# Minibinder design against a Hoyosella GNAT acetyltransferase

The target was a GNAT-family acetyltransferase from Hoyosella, and the sequence used may represent a single domain of the protein.

Target sequence: MVIEPEPIEAGPYTIRWWETGDADLLAEAVTLSSAHLRPWMPWFDSEPLTVEQRGELITYWRNIARSGGDEHFGVFEQARVVGAVGLHRRVDPDGVEIGYWTHVRHVRRGVATAAARALASYAFRDAALRYVEIHHDEANHLSARIPRRLGFTLCGTYEAPRCAEGQSGRECVWRVTRSEWRGGCF

The site spanned helical, strand and loop segments of the target, with a mix of aromatic, aliphatic and charged side chains. The binder was a 69-residue miniprotein that initially had no reliable predicted placement there.

Starting binder: MKTVRLRSYKVKVDFGIFIFHVYLYAPEDATEEEIKEKALKILKRSGYDVKKILSIKPDDKGKGFTVEV

A model of the two together, with the target as the first chain:
């Protein structure tokens, strides 16, 4: 059983689990960011969702998180959605993968870096986790900058199927271990 | 250095209140049942409650790919 964390402060941003009251804001952010994200994000294959379906998805995510599964967070600047970040349990059980996206109107402001830094520190509060990973398609050069800035090590670049139209078919895997993590200090 | 041939599979999954596609890698010669079992294992670990696997299709235009192990 996982207890919902207190909101995480990351510079000017607040990071917290999505709440059902956020459904309108999340729907708007995804709609506005579609052209920016769709080339890289396979989950756009299931878009669009109605605001009602968005609320149901958020409820489902919250239940998954309470059960020890994936955790999906919004990244907020005051009341405004500026991005999203998540912990995904699709690597070995002693690790976790961080995924992120930035709202199209808030790109190049360090949102993803701040969010990923905060979530890596949050993940390592779980003594069972030995490492955190970030994965991205090789052609998604903007995504590569985040793990590099945070001191992750590039483990390799591997052939992978193209799951979204902008992907090259090569996937970069970055990792930081618990012993290496220093909070991503700059 | 050892290598293995993988394919990407697009798996249509019924979660009850919604239906989503998930993508996973499995050996090029994996049977449909092996792909279903892998999908269920991953989704269960992520916390998703799978009601039914509706379909499985390759998502790499019929081409496998090689990864190092």
């Amino acid at each position: 059983m996982v207890i919902e964390p207190e909101p995480i402060e990351a510079g000017p941003y607040t990071i917290r689990w999505w709440e059902t009251g956020d459904a309108d804001l999340l729907a708007e952010a995804v709609t506005l960011s579609s052209a920016h994200l769709r080339p890289w994000m396979p989950w756009f294959d299931s878009e669009p969702l109605t605001v009602e379906q968005r609320g149901e998805l958020i409820t489902y995510w919250r239940n998954i998180a309470r059960s020890g599964g994936d955790e999906h967070f919004g990244v907020f600047e005051q009341a405004r959605v500026v991005g999203a970040v998540g912990l995904h349990r699709r690597v070995d059980p002693d690790g976790v993968e961080i995924g992120y996206w930035t709202h199209v109107r808030h790109v190049r402001r360090g949102v993803a870096t701040a969010a990923a830094r905060a979530l890596a520190s949050y993940a390592f509060r779980d003594a069972a986790l030995r490492y955190v990973e970030i994965h991205h398609d090789e052609a998604n050069h903007l995504s590569a900058r985040i793990p590099r800035r945070l001191g992750f090590t590039l483990c390799g670049t591997y052939e992978a199927p193209r799951c979204a139209e902008g992907q090259s078919g090569r996937e970069c895997v970055w990792r930081v271990t618990r012993s290496e993590w220093r909070g991503g200090c700059f | 250095m050892k290598t293995v041939r993988l394919r990407s599979y697009k798996v249509k999954v019924d979660f009850g209140i919604f239906i989503f596609h998930v993508y996973l890698y499995a050996p090029e010669d994996a049977t449909e049942e092996e792909i279903k079992e892998k999908a269920l294992k991953i989704l269960k670990r992520s916390g998703y409650d799978v009601k039914k696997i509706l379909s499985i299709k390759p998502d790499d235009k019929g081409k496998g790919f090689t990864v190092e192990v």

Every structure and effect described here came from a computed prediction of the interface, not from measurement. Each variant was built on and compared with the reference, the best design up to that point.

## 1. I17V+Y25L+F65Y

I17V+Y25L+F65Y ranked far better than the starting design and became the reference. The binder now had a defined pose. Its loop residue V17 rested against target Y60, and L25 in its second strand lay along target E159, A160 and P161. In its fourth strand, Y65 touched target E159 and hydrogen-bonded to the backbone of target A160.

Tyrosine adds a hydroxyl to the phenylalanine ring, which plausibly helped anchor this edge of the interface. With simultaneous changes and no dependable earlier pose, however, none could be given the credit.

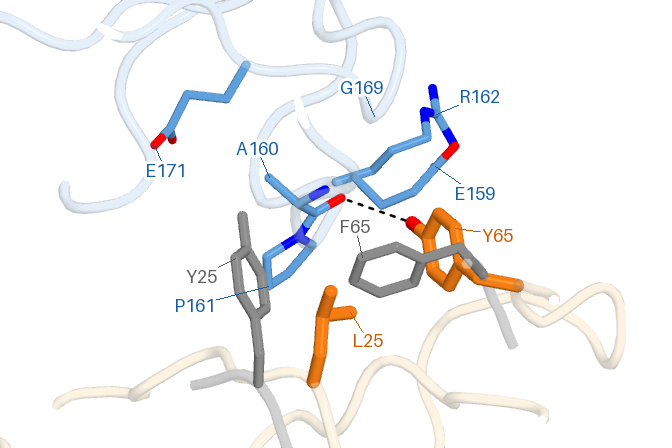
Binder changes F65Y and Y25L near target E159, A160, P161 and R162, with old side chains in gray, new ones in orange and target residues in blue. Each close-up shows one of several predicted models, with close polar atoms joined by dashes; the discussion ignores those that don't recur across predictions.

## 2. I42K

With I42K, in the binder's helix, the design ranked better and replaced the reference. I42 had only grazed target R90, and K42 made no lasting contact with the target. Elsewhere, the backbone of binder I19 gained a hydrogen bond to target S46, binder Y48 gained one to target W61, and binder V17 eased away from target Y60.

The lysine's own contacts did not explain the gain. A small shift in how the binder sat may have allowed the new bonds.

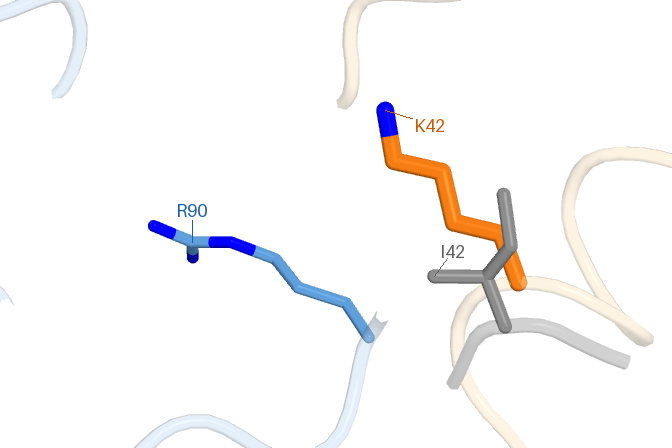
Binder change I42K beside target R90.

## 3. H21N

H21N left the ranking about the same and was not kept. In the binder's second strand, histidine had brushed target D45, while asparagine brushed target D45 and S46. Both side chains can form hydrogen bonds, but neither was firmly engaged, so the exchange probably had little to disturb.

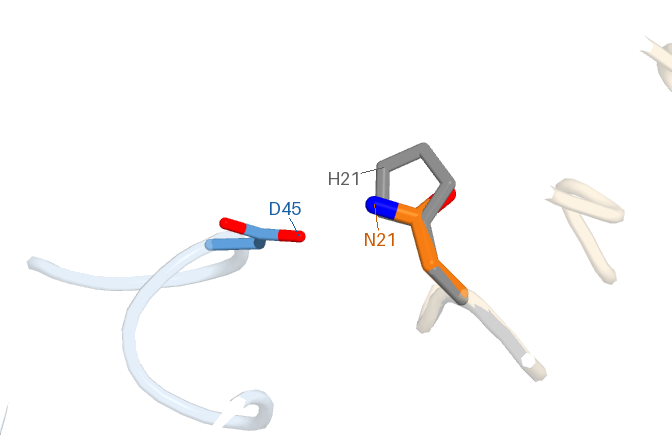
Binder change H21N beside target D45.

## 4. V17L

V17L ranked about level with the reference, which stayed in place. The binder's loop valine had been in marginal contact with target E56 and Y60. The longer leucine made no persistent contact, although neighboring binder F18 settled against target E56. The extra carbon apparently found no pocket to fill.

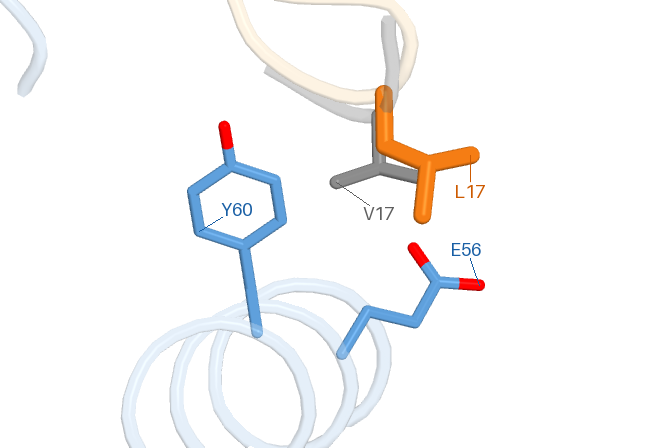
Binder change V17L near target E56 and Y60.

## 5. K10Y+K61S+Y65F

The variant K10Y+K61S+Y65F ranked worse and was dropped. K10, in the binder's first strand, had formed a salt bridge with target D45, which the tyrosine only skimmed. Binder loop residue K61 had been just within reach of target R162, and serine lost that touch. Binder F65 still lay against target E159 but, lacking the hydroxyl, no longer bonded to the backbone of target A160.

Losing the charge pair, the hydrogen bond or both could have accounted for the decline.

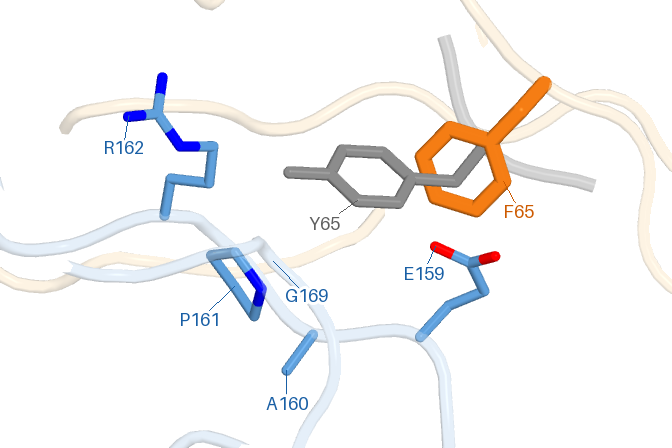
Binder change Y65F near target E159, A160, P161 and R162.

## 6. F20L+Y23F+L25A

F20L+Y23F+L25A, all in the binder's second strand, also ranked worse and was set aside. Binder F20 had covered target S46 and L57, whereas leucine hardly reached the serine. Binder Y23 had sat against target P42, P161 and C163 and hydrogen-bonded to target D45. Phenylalanine remained near P42, D45 and C163 but could not make that bond. Binder A25 retained only P161 of the target's E159–P161 stretch.

Binder H21 gained hydrogen bonds to target D45 and S46, and binder F15 met target Y60. However, binder I19 lost its bond to target S46 and binder R45 left target P93. The smaller side chains probably fitted the surface less closely overall.

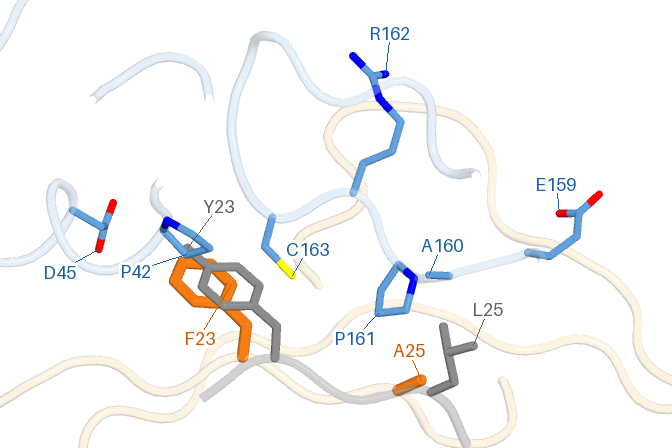
Binder changes Y23F and L25A near target P42, D45 and E159 through C163.

## 7. Y48H

Y48H alone was enough to make the design rank worse, so the tyrosine stayed. From a binder loop, Y48 had leaned on target Y60 and I64 and hydrogen-bonded to target W61. Histidine touched and hydrogen-bonded to target Y60 but lost both I64 and W61. New contact between binder F15 and target Y60 did not compensate.

This isolated change suggested that the target's aromatic and aliphatic patch suited tyrosine's larger ring and longer reach better than a compact, more polar imidazole.

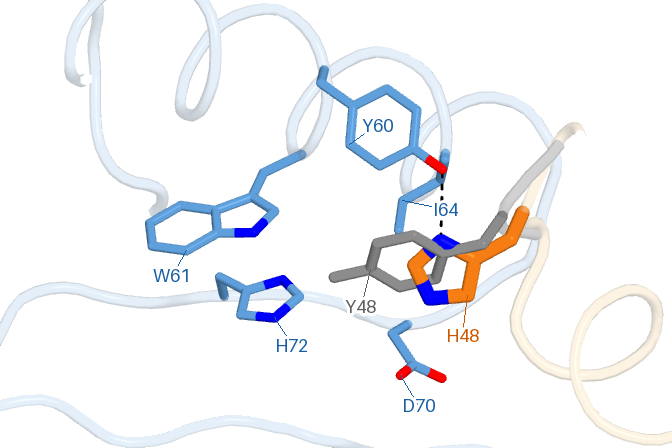
Binder change Y48H among target Y60, W61, I64, D70 and H72.

## 8. Y23W+G47S+Y48V

Y23W+G47S+Y48V ranked far worse and was discarded. The binder could no longer be placed reliably, leaving no new contacts to interpret. Previously, binder Y23 had bridged target P42, D45, P161 and C163, binder Y48 had engaged target Y60, W61 and I64, and binder loop residue G47 had lain just beside target I64 and G69.

Tryptophan may have been too bulky, valine too short, or serine less suited to the turn than glycine. The variant did not separate these possibilities.

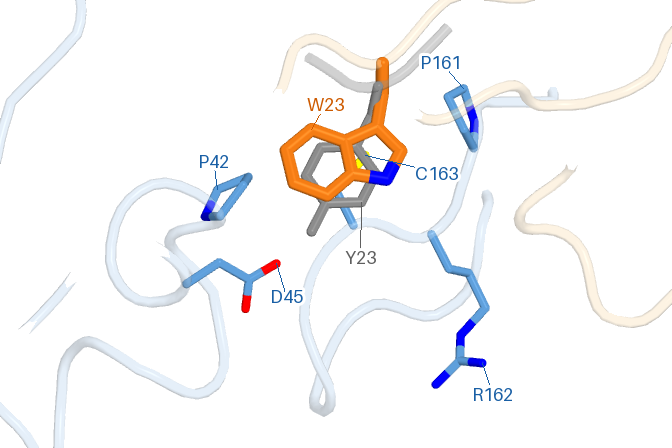
Binder change Y23W near target P42, D45, P161, R162 and C163.

## 9. L24M+R45Q+G47T

L24M+R45Q+G47T ranked far worse than the reference and was not carried forward. The binder adopted a different pose. Its helix residue R45 had lain along target R89 and P93 and hydrogen-bonded to the backbone of target V91, whereas Q45 touched and bonded to target S67. Binder T47 bonded to target N63, and binder strand position 24 lost its faint contact with target P161.

Arginine offers a long stem for packing and a tip that donates hydrogen bonds. Shortening it, or replacing the flexible glycine with branched threonine, may have undermined the earlier pose.

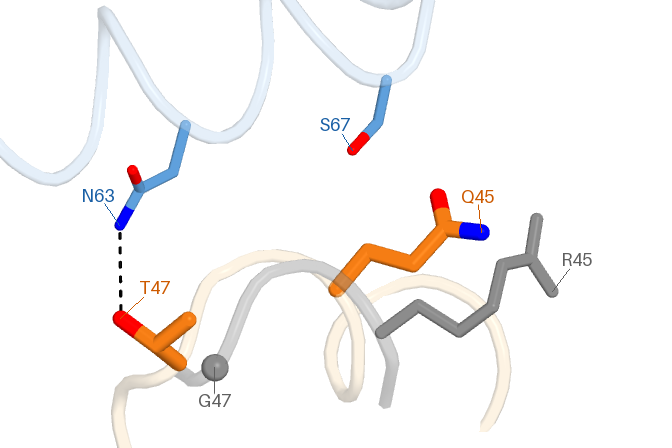
Binder changes R45Q and G47T near target N63 and S67, with the old binder overlaid on the new pose.

## 10. D60E

D60E made essentially no difference to the ranking and was not adopted. Neither acid at this binder loop position held a contact with the target, consistent with little effect from lengthening the side chain while preserving its charge.

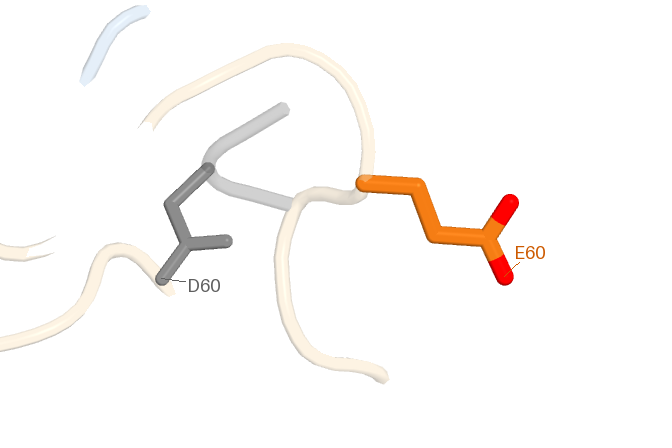
Binder change D60E, with the old binder overlaid on the new pose and no target residue close enough to draw.

## 11. F20T+H21P+Y23M

With F20T+H21P+Y23M the design ranked far worse, and the reference was retained. Binder T20 hydrogen-bonded to target S46 but lost the phenylalanine's contact with target L57. Binder P21 pressed against target D45. Binder M23 kept only target C163, giving up P42, P161 and the bond to D45. Binder V17 regained target Y60, but the hydrogen bonds from binder I19 to target S46 and from binder Y48 to target W61 disappeared.

Removing the aromatic rings probably thinned the interface. Proline, which lacks a backbone NH, may also have distorted the binder's second strand.

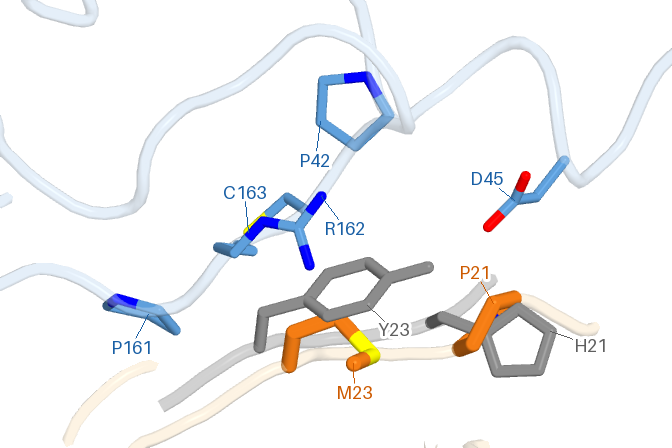
Binder changes Y23M and H21P near target P42, D45, P161, R162 and C163.

## 12. D60M+T66I+V67A

The ranking held roughly steady with D60M+T66I+V67A, and these changes were left behind. Binder positions 60, in a loop, and 66, in the fourth strand, had no stable target contact before or after. Binder A67 lost the valine's slight touch on target E159, while binder V17 moved against target Y60. The altered positions appeared peripheral to the interface.

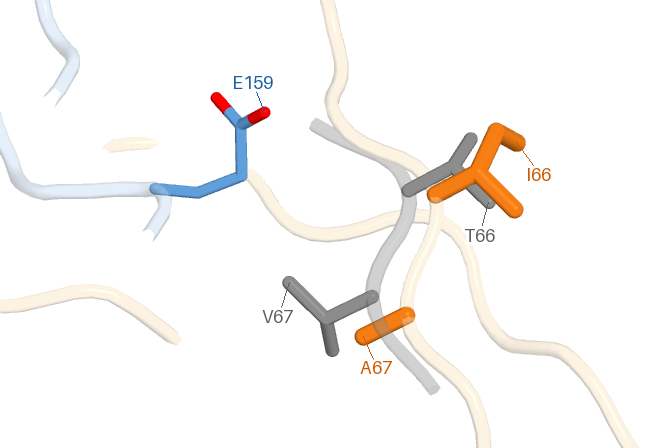
Binder changes V67A and T66I near target E159.

## 13. R45V+S46H+D60E

R45V+S46H+D60E ranked far worse and was rejected. No trustworthy pose remained. In the reference, binder R45 had engaged target R89, V91 and P93, and binder S46 had shared a backbone-to-backbone hydrogen bond with target D70.

Since D60E alone had been neutral, the helix changes were the likelier cause. Valine could not reproduce arginine's reach or hydrogen bonding, and histidine may have crowded the close approach of the backbones.

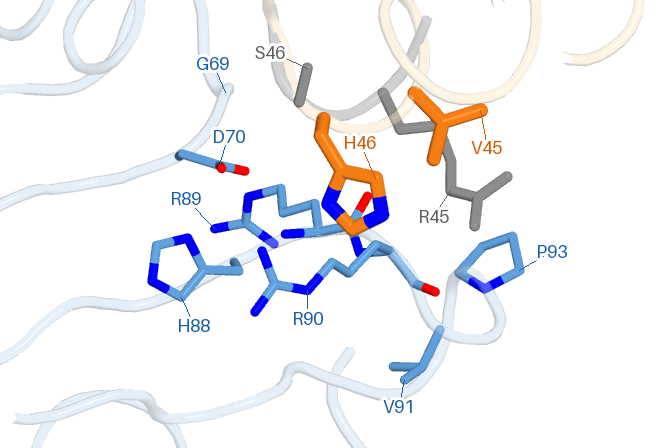
Binder changes S46H and R45V near target G69, D70, R89, V91 and P93, with the variant overlaid on the earlier design's pose.

## 14. L25F+D59N+K61R

L25F+D59N+K61R ranked better and became the reference. Binder F25 covered the same target E159–P161 stretch as leucine. In the binder's loop, D59 and K61 had only skirted target R162. Now N59 hydrogen-bonded to that residue's backbone. Binder R61 formed a salt bridge with target D45, lay along target R162, C163 and A164, and made hydrogen bonds with R162 and the backbone of C163.

Binder R45 also gained a bond to the backbone of target P93, and binder Y48 reached target H72. Binder K10 lost its salt bridge to target D45, while binder S8 and F20 left target P161 and L57, respectively.

Asparagine's amide and arginine's guanidinium can both donate to backbone carbonyls, plausibly suiting this target loop, although no change was tested alone.

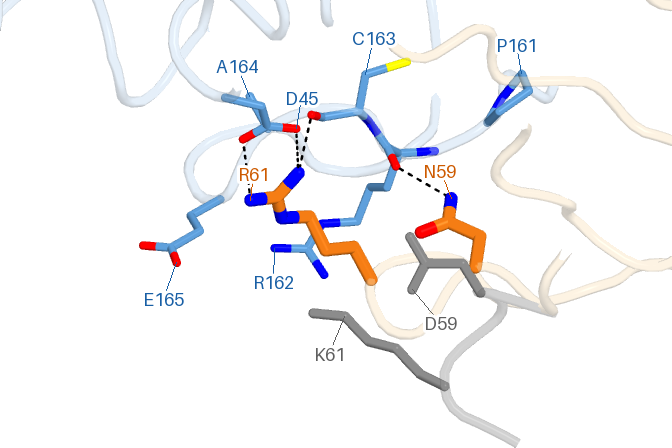
Binder changes K61R and D59N near target D45 and P161 through E165, with the old binder overlaid on the new pose.

## 15. K63G

K63G ranked about the same and was not kept. Neither residue at this binder loop position maintained a target contact. Binder R45 lost its bond to the backbone of target P93 but also its proximity to the like charge of target R89, effects that may have offset each other.

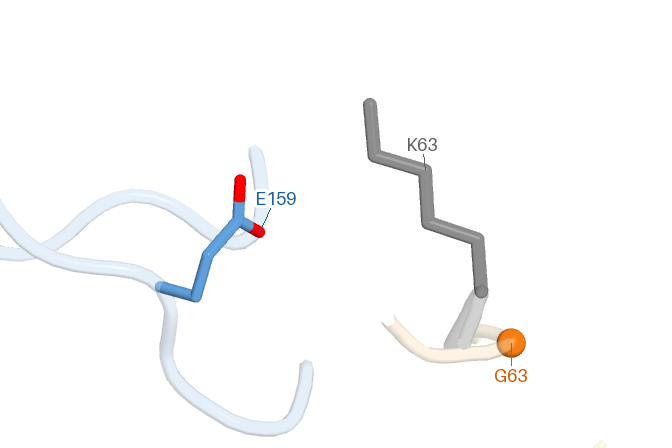
Binder change K63G near target E159.

## The final design and the target's preferences

Variant 14 was the best overall. It carried I17V+Y25F+I42K+D59N+K61R+F65Y relative to the start, ranked far better than that design and had a confidently predicted interface.

Final binder: MKTVRLRSYKVKVDFGVFIFHVYLFAPEDATEEEIKEKALKKLKRSGYDVKKILSIKPNDRGKGYTVEV

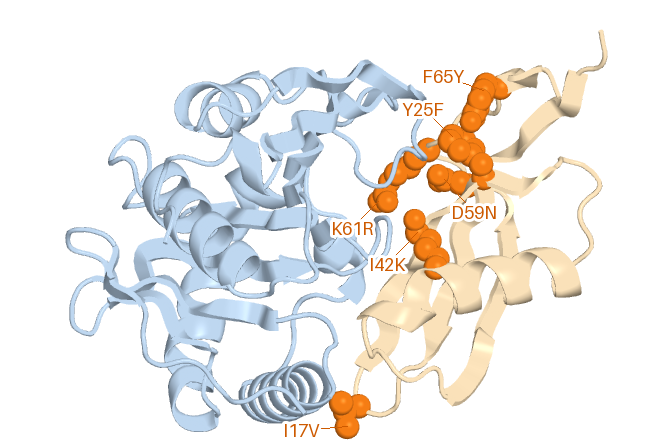
The final complex, with the target in pale blue, the binder in pale orange and side chains that differ from the start as orange spheres.

Along target E159–A164, the predictions favored broad side chains combined with hydrogen-bond donors. Binder Y23 lay against target P161 and C163 while bonding to target D45, and binder F25 and Y65 covered the E159 end. Binder N59 and R61 bonded to the target loop's backbone, with R61 also pairing with target D45.

Around target Y60, they favored tyrosine at binder position 48, the clearest single-position preference, with hydrophobic binder V17 and F18 nearby. Binder R45 reached target V91 and P93 despite the neighboring positive charge of target R89. The backbones of binder I19, S46 and D49 bonded to target S46, D70 and Y60, respectively.

The predictions disfavored histidine at binder position 48, as well as combinations that replaced binder Y23 or R45, shrank the second strand's side chains, enlarged binder G47 or S46, or removed polar contacts to target D45 and A160. Binder positions 60, 63, 66 and 67 tolerated the changes tried but offered no predicted gain.